This site on the baseplate assembly protein from Caproicibacterium poses a problem of mixed chemistry. It combines charged side chains and exposed backbone, which need polar partners once water is displaced, with a hydrophobic patch. The binder is a nanobody, numbered sequentially along its chain rather than by an antibody scheme. Every structure and binding outcome here is computed, not measured.

Target sequence: MLNQLLQAAPVQEPAQMGKITGAANVQTLTDYAGVQMCAPWGVRWRAPDGTRAVLLKTEDGVVCTGVPFDGTTLQPGELLLCAEGGAQIYLKANGEVVINGQTFPAVKQERANGNSN

Starting nanobody: QVQLVESGGGLVQPGRSLRLSCAASGYTVSNKRLAWYRQAPGKQRELVASISSGDVLRYADSVKGRFTISRDNGKNTVYLQMNSLKPEDTAVYYCNVDFTPYWGQGTQVTVSS

In the starting model, CDR1 places K32 and R33 against the target's D70 and E84. CDR2 follows the target's D49 to R52, while CDR3 reaches its Q88 backbone and the surface formed by L74, L80, C82 and Y90. Each design is made from, and compared with, the best one so far, called the parent sequence.

## Design 1: position 56

With V to T at position 56 in CDR2, predicted binding comes out about equal to that of the parent sequence. Valine packs on the target's G50, whereas threonine only grazes that area, and the binder's G54 loses its backbone hydrogen bond to the target's K19. The added hydroxyl finds no partner, and valine stays.

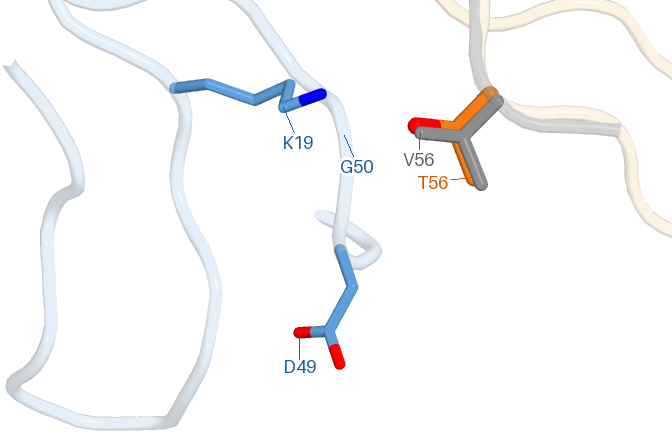
V to T at position 56 near the target's K19, D49 and G50, with the old side chain gray, the new one orange and target residues blue. Throughout, dashed lines are the polar contacts of just the one model drawn; the description keeps to bonds found in a majority of the models.

## Design 2: position 52

Following S to Y at position 52, the nanobody is predicted to bind as strongly as before. Serine hydrogen-bonds to the target's G50 backbone; tyrosine instead spreads over P48, G50 and T51 and hydrogen-bonds to E84. The binder's S53 and G54 lose their hydrogen bonds, which may cancel the extra packing. Serine is retained.

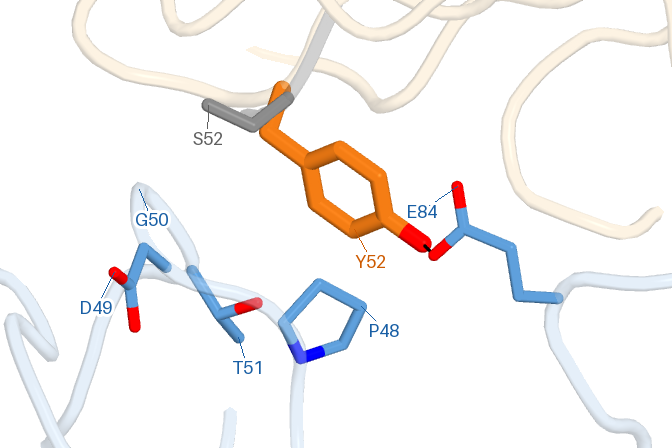
S to Y at position 52, with the target's P48, D49, G50, T51 and E84.

## Design 3: position 102

Y to V at position 102 in CDR3 has no appreciable computed effect. The hydrogen bond to the target's Y90 goes, as does the one from the binder's T100 to the target's Q88. The binder's Q1 and Y27 pick up the target's Q75 and T72, respectively, perhaps compensating. The edit is not kept.

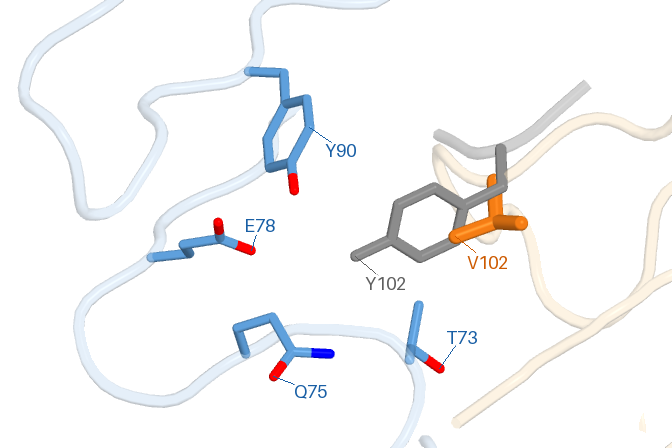
Y to V at position 102, with the target's T73, Q75, E78 and Y90.

## Design 4: positions 50 and 54

With S to E at position 50 and G to I at position 54, predicted affinity decreases. No reliable binding pose emerges, so I can only reason from the parent sequence. There, the binder's S50 grazes the target's E84, which could repel a glutamate. The binder's G54 makes backbone hydrogen bonds to the target's K19 and G50, an approach isoleucine might obstruct. Either edit could be responsible, and both are dropped.

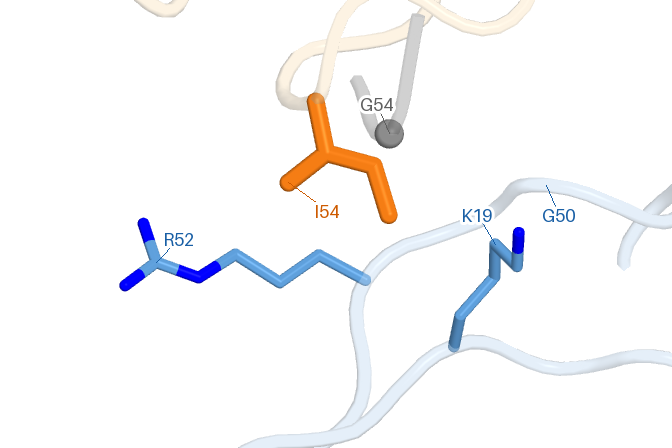
G to I at position 54, with the target's K19, G50 and R52.

## Design 5: position 56

V to Y at position 56 is binding-neutral in the model. The ring extends valine's packing on the target's G50 to D49, while CDR3 loses packing on the target's E84 and a hydrogen bond to Q88. Extra bulk brings no net gain, so valine remains.

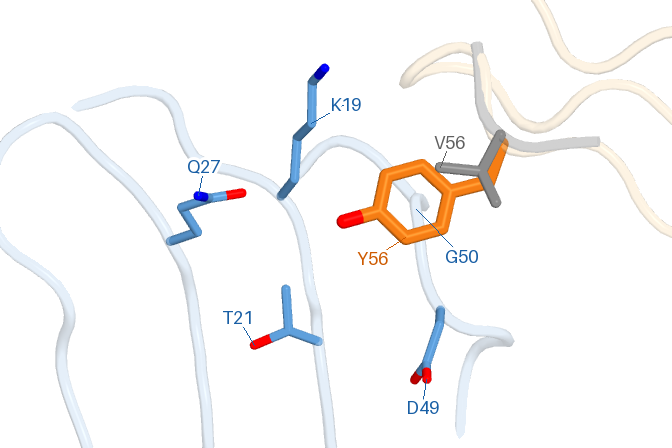
V to Y at position 56, with the target's K19, T21, Q27, D49 and G50.

## Design 6: positions 53 and 56

The variant with S to D at position 53 and V to E at position 56 is expected to bind on par with the parent sequence. Aspartate keeps serine's hydrogen bond to the target's R52 backbone and adds a salt bridge to its side chain; glutamate still packs on the target's G50. The cost of desolvating new charges may offset the bridge. Neither edit is kept.

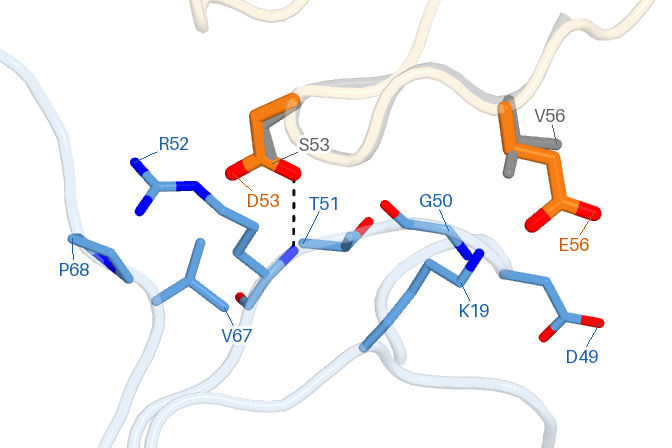
S to D at position 53 and V to E at position 56, with the target's K19, D49 to R52, V67 and P68.

## Design 7: position 58

With R to N at position 58, modelled binding stays about level. Arginine's salt bridge to the target's D49 disappears, and asparagine makes no lasting contact. The bridge apparently contributes little, as is common when water competes for both charges. Arginine is retained.

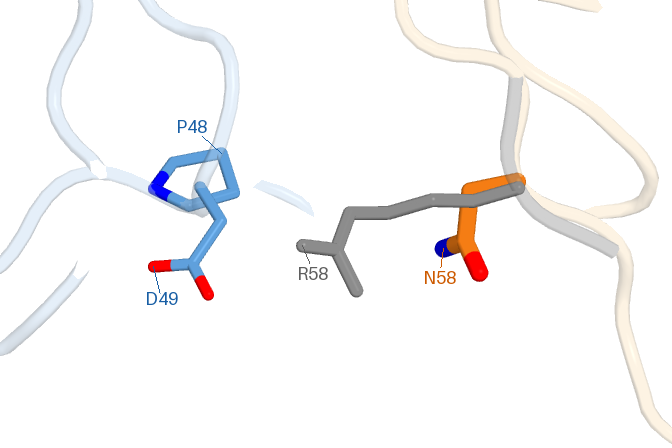
R to N at position 58, with the target's P48 and D49.

## Design 8: position 58

Following R to D at position 58, predicted binding is as strong as before. The bridge to the target's D49 is lost again, and the short aspartate does not engage the target. Tolerating even a charge reversal suggests that this contact is peripheral. The parent sequence stands.

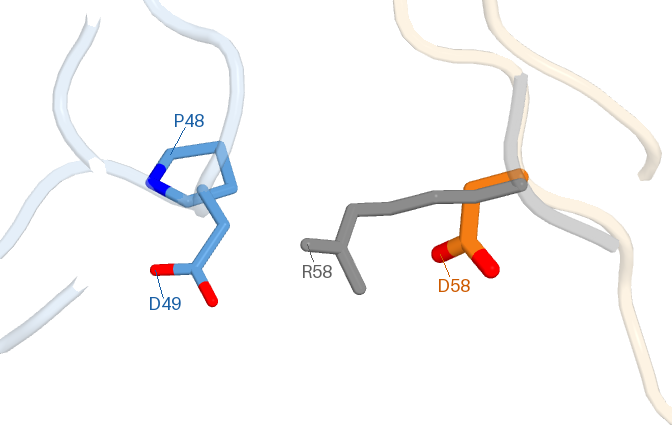
R to D at position 58, with the target's P48 and D49.

## Design 9: position 99

F to Y at position 99 in CDR3 is favorable in the prediction. The ring still packs on the target's C82 and E84, and the backbone still hydrogen-bonds to Q88. The new hydroxyl adds a hydrogen bond to the target's E84, plausibly satisfying the carboxylate at no cost in packing. This design becomes the parent sequence.

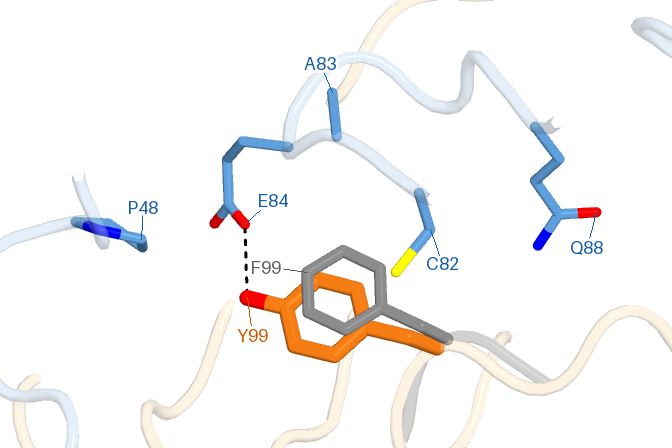
F to Y at position 99, with the target's P48, C82, A83, E84 and Q88.

## Design 10: position 52

With T replacing S at position 52, computed affinity increases. Threonine keeps serine's packing and hydrogen bond at the target's G50, and a hydrogen bond shows up between the binder's Y27 and the target's T73. The local contacts do not explain the gain, though the branched side chain may steady CDR2. T52 is carried forward alongside Y99.

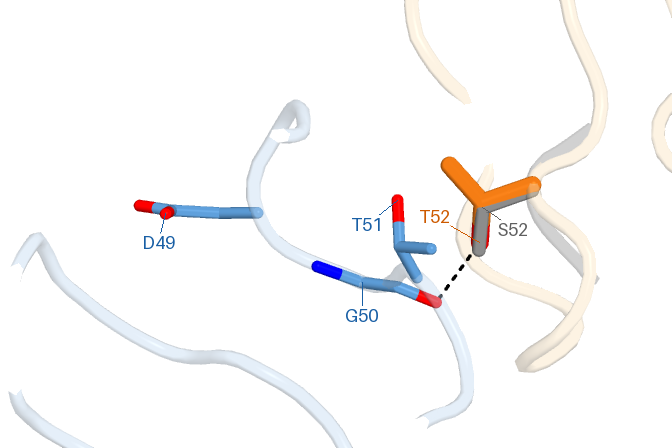
S to T at position 52, with the target's D49, G50 and T51.

## Design 11: position 32

K to H at position 32 in CDR1 severely hinders predicted binding. Lysine packs against the target's D70 and forms a salt bridge with it; with histidine, the complex cannot be placed with confidence. Being shorter and mostly neutral, histidine probably cannot supply that pairing. Lysine stays.

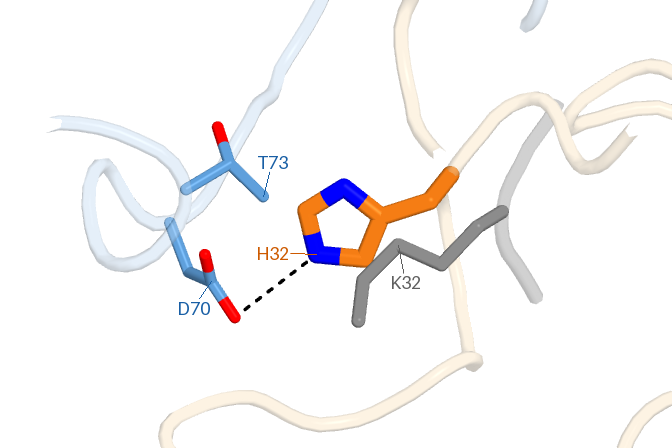
K to H at position 32, with the target's D70 and T73.

## Design 12: position 27

The variant with Y to A at position 27 is expected to match the parent sequence. Tyrosine packs on the target's D70, T72 and T73 and hydrogen-bonds to T73, whereas alanine hardly reaches them. The binder's V2, D98 and T100 gain contacts with this stretch, perhaps covering for the ring. The edit is set aside.

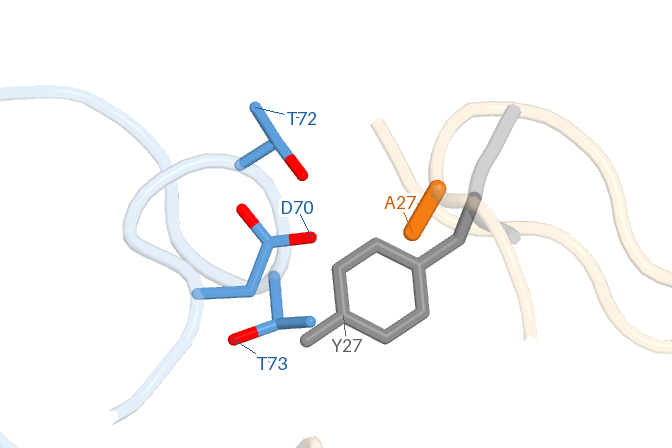
Y to A at position 27, with the target's D70, T72 and T73.

## Design 13: position 27

With Y to H at position 27, predicted binding again comes out about equal. Histidine preserves the packing and shifts the hydrogen bond from the target's T73 to T72. Together with the alanine result, this suggests a permissive position, and tyrosine remains.

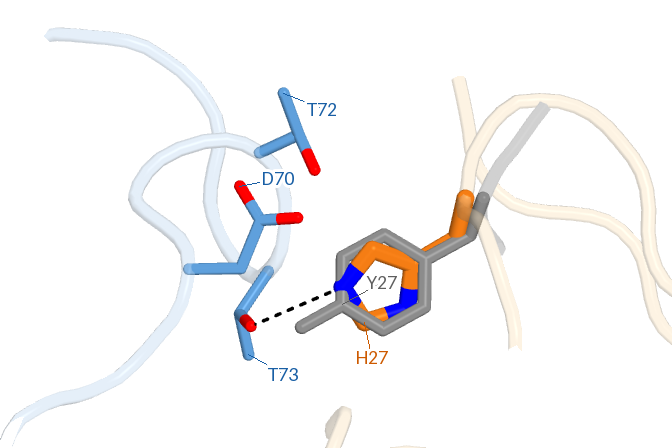
Y to H at position 27, with the target's D70, T72 and T73.

## Design 14: position 33

Following R to Y at position 33, the nanobody is predicted to bind far more weakly. Arginine's salt bridge to the target's E84 gives way to packing and a neutral hydrogen bond, and the binder's Y99 loses its own bond to E84. The binder's R58 now pairs with that glutamate, but this does not rescue the design. E84 seems to need the charge delivered from position 33, so arginine stays.

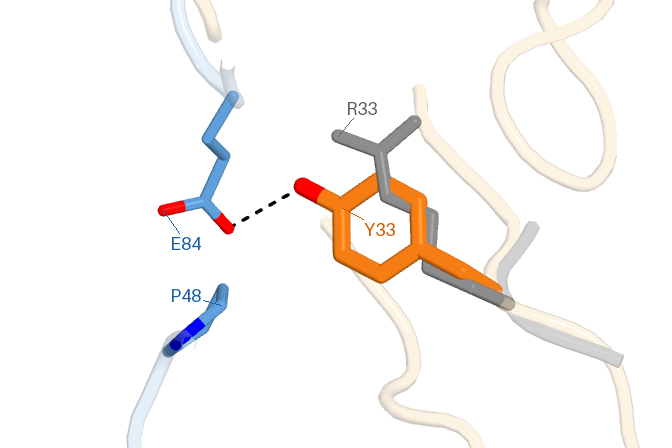
R to Y at position 33, with the target's P48 and E84.

## Design 15: positions 33 and 102

R to H at position 33 with Y to F at position 102 is computed to be unfavorable. Histidine makes no steady contact, and again the binder's Y99 releases the target's E84 while R58 moves in. Position 102 only skims the target with either ring. I suspect the lost arginine, given design 14, though the pair does not isolate it. Both edits are dropped.

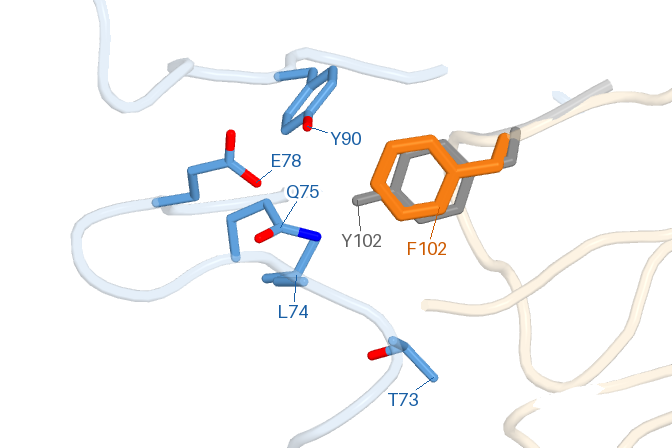
Y to F at position 102, with the target's T73, L74, Q75, E78 and Y90.

## Design 16: positions 31 and 53

With N to E at position 31 and S to N at position 53, predicted affinity increases. Position 31 has no steady target contact before or after, and asparagine reproduces serine's packing and hydrogen bond at the target's R52. The binder's Y102 gains a hydrogen bond to the target's T73 as Y27 loses one. These contacts offer no clear cause, and neither edit can take the credit alone. Both enter the parent sequence.

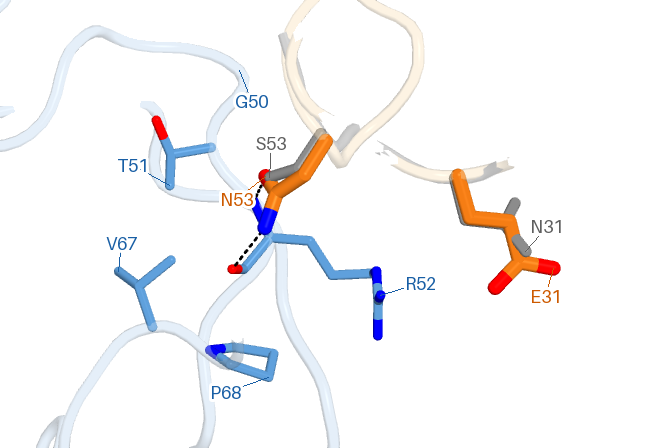
S to N at position 53 and N to E at position 31, with the target's G50, T51, R52, V67 and P68.

## Design 17: positions 33 and 101

R to I at position 33 with P to S at position 101 greatly hinders modelled binding. No trustworthy pose results. Isoleucine cannot form arginine's bridge to the target's E84, and serine is a poor substitute for proline against the target's L74, L80 and Y90. Both losses could matter, and neither edit is kept.

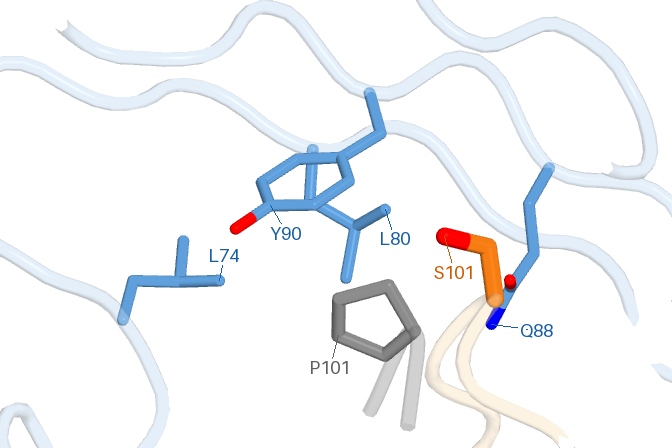
P to S at position 101, laid onto the earlier design's pose, with the target's L74, L80, Q88 and Y90.

## Design 18: positions 32 and 58

The variant with K to R at position 32 and R to V at position 58 is expected to bind more weakly than the parent sequence. Arginine preserves the bridge to the target's D70. Valine gives up R58's present contacts, packing on the target's P48 and a hydrogen bond to the D49 backbone, and CDR3 loses contacts with the target's T73. Since position 58 tolerated earlier edits, the cause is unclear. Both are discarded.

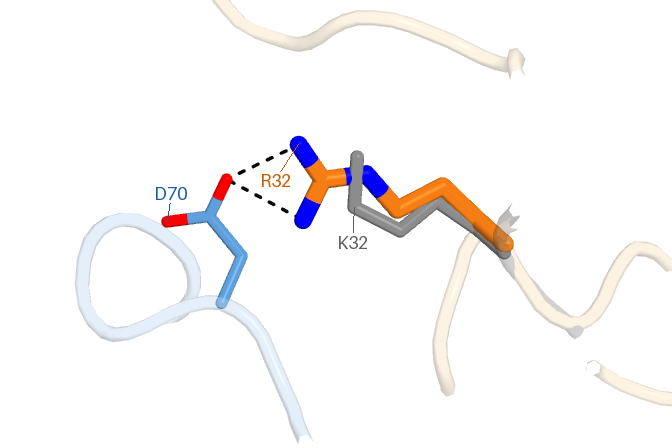
K to R at position 32, with the target's D70.

## Design 19: positions 53 and 58

With N to Y at position 53 and R to Y at position 58, predicted binding comes out weaker than for the parent sequence. The binder's Y53 still packs on the target's R52, but its hydrogen bond moves to the G50 backbone. The binder's Y58 makes no lasting contact, and G54 loses its bond to the target's K19. The rings may disturb CDR2's fit, though their effects cannot be separated. Neither is kept.

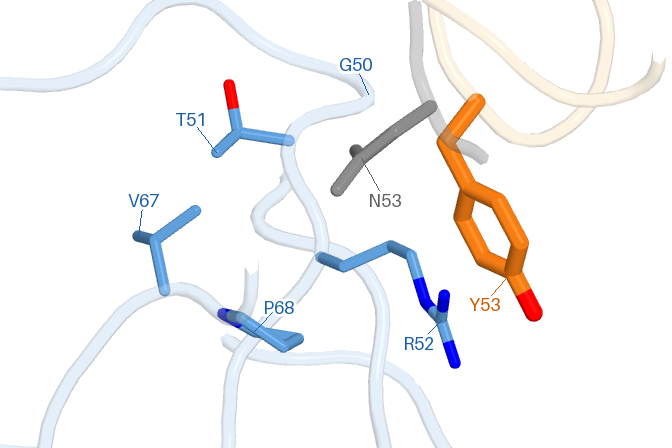
N to Y at position 53, with the target's G50, T51, R52, V67 and P68.

## What the target wants

Design 16 is the overall best, carrying E31, T52, N53 and Y99. Its predicted binding is far stronger than that of the starting nanobody, with moderate confidence in the modelled interface.

Final nanobody: QVQLVESGGGLVQPGRSLRLSCAASGYTVSEKRLAWYRQAPGKQRELVASITNGDVLRYADSVKGRFTISRDNGKNTVYLQMNSLKPEDTAVYYCNVDYTPYWGQGTQVTVSS

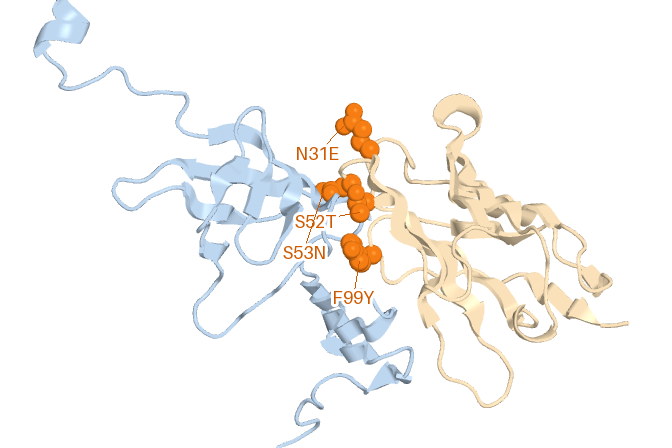
The final complex, with the target pale blue, the binder pale orange and side chains that differ from the start as orange spheres.

The predictions favor long, positively charged side chains at binder positions 32 and 33, specifically lysine facing the target's D70 and arginine facing its E84. Tyrosine at 99 both packs on and hydrogen-bonds to that glutamate. In CDR2, they favor compact polar residues along the target's backbone: threonine at 52 and, as part of a pair with E31, asparagine at 53. The binder's G54, close against the target's backbone, and P101, on the hydrophobic patch, look worth preserving, although each was only edited in a pair.

Binder positions 27, 56 and 102 appear tolerant, as does 58 when edited alone. The predictions argue most clearly against removing the charge at 32 or 33, and give no reason to add bulk to CDR2 simply to touch more of the target.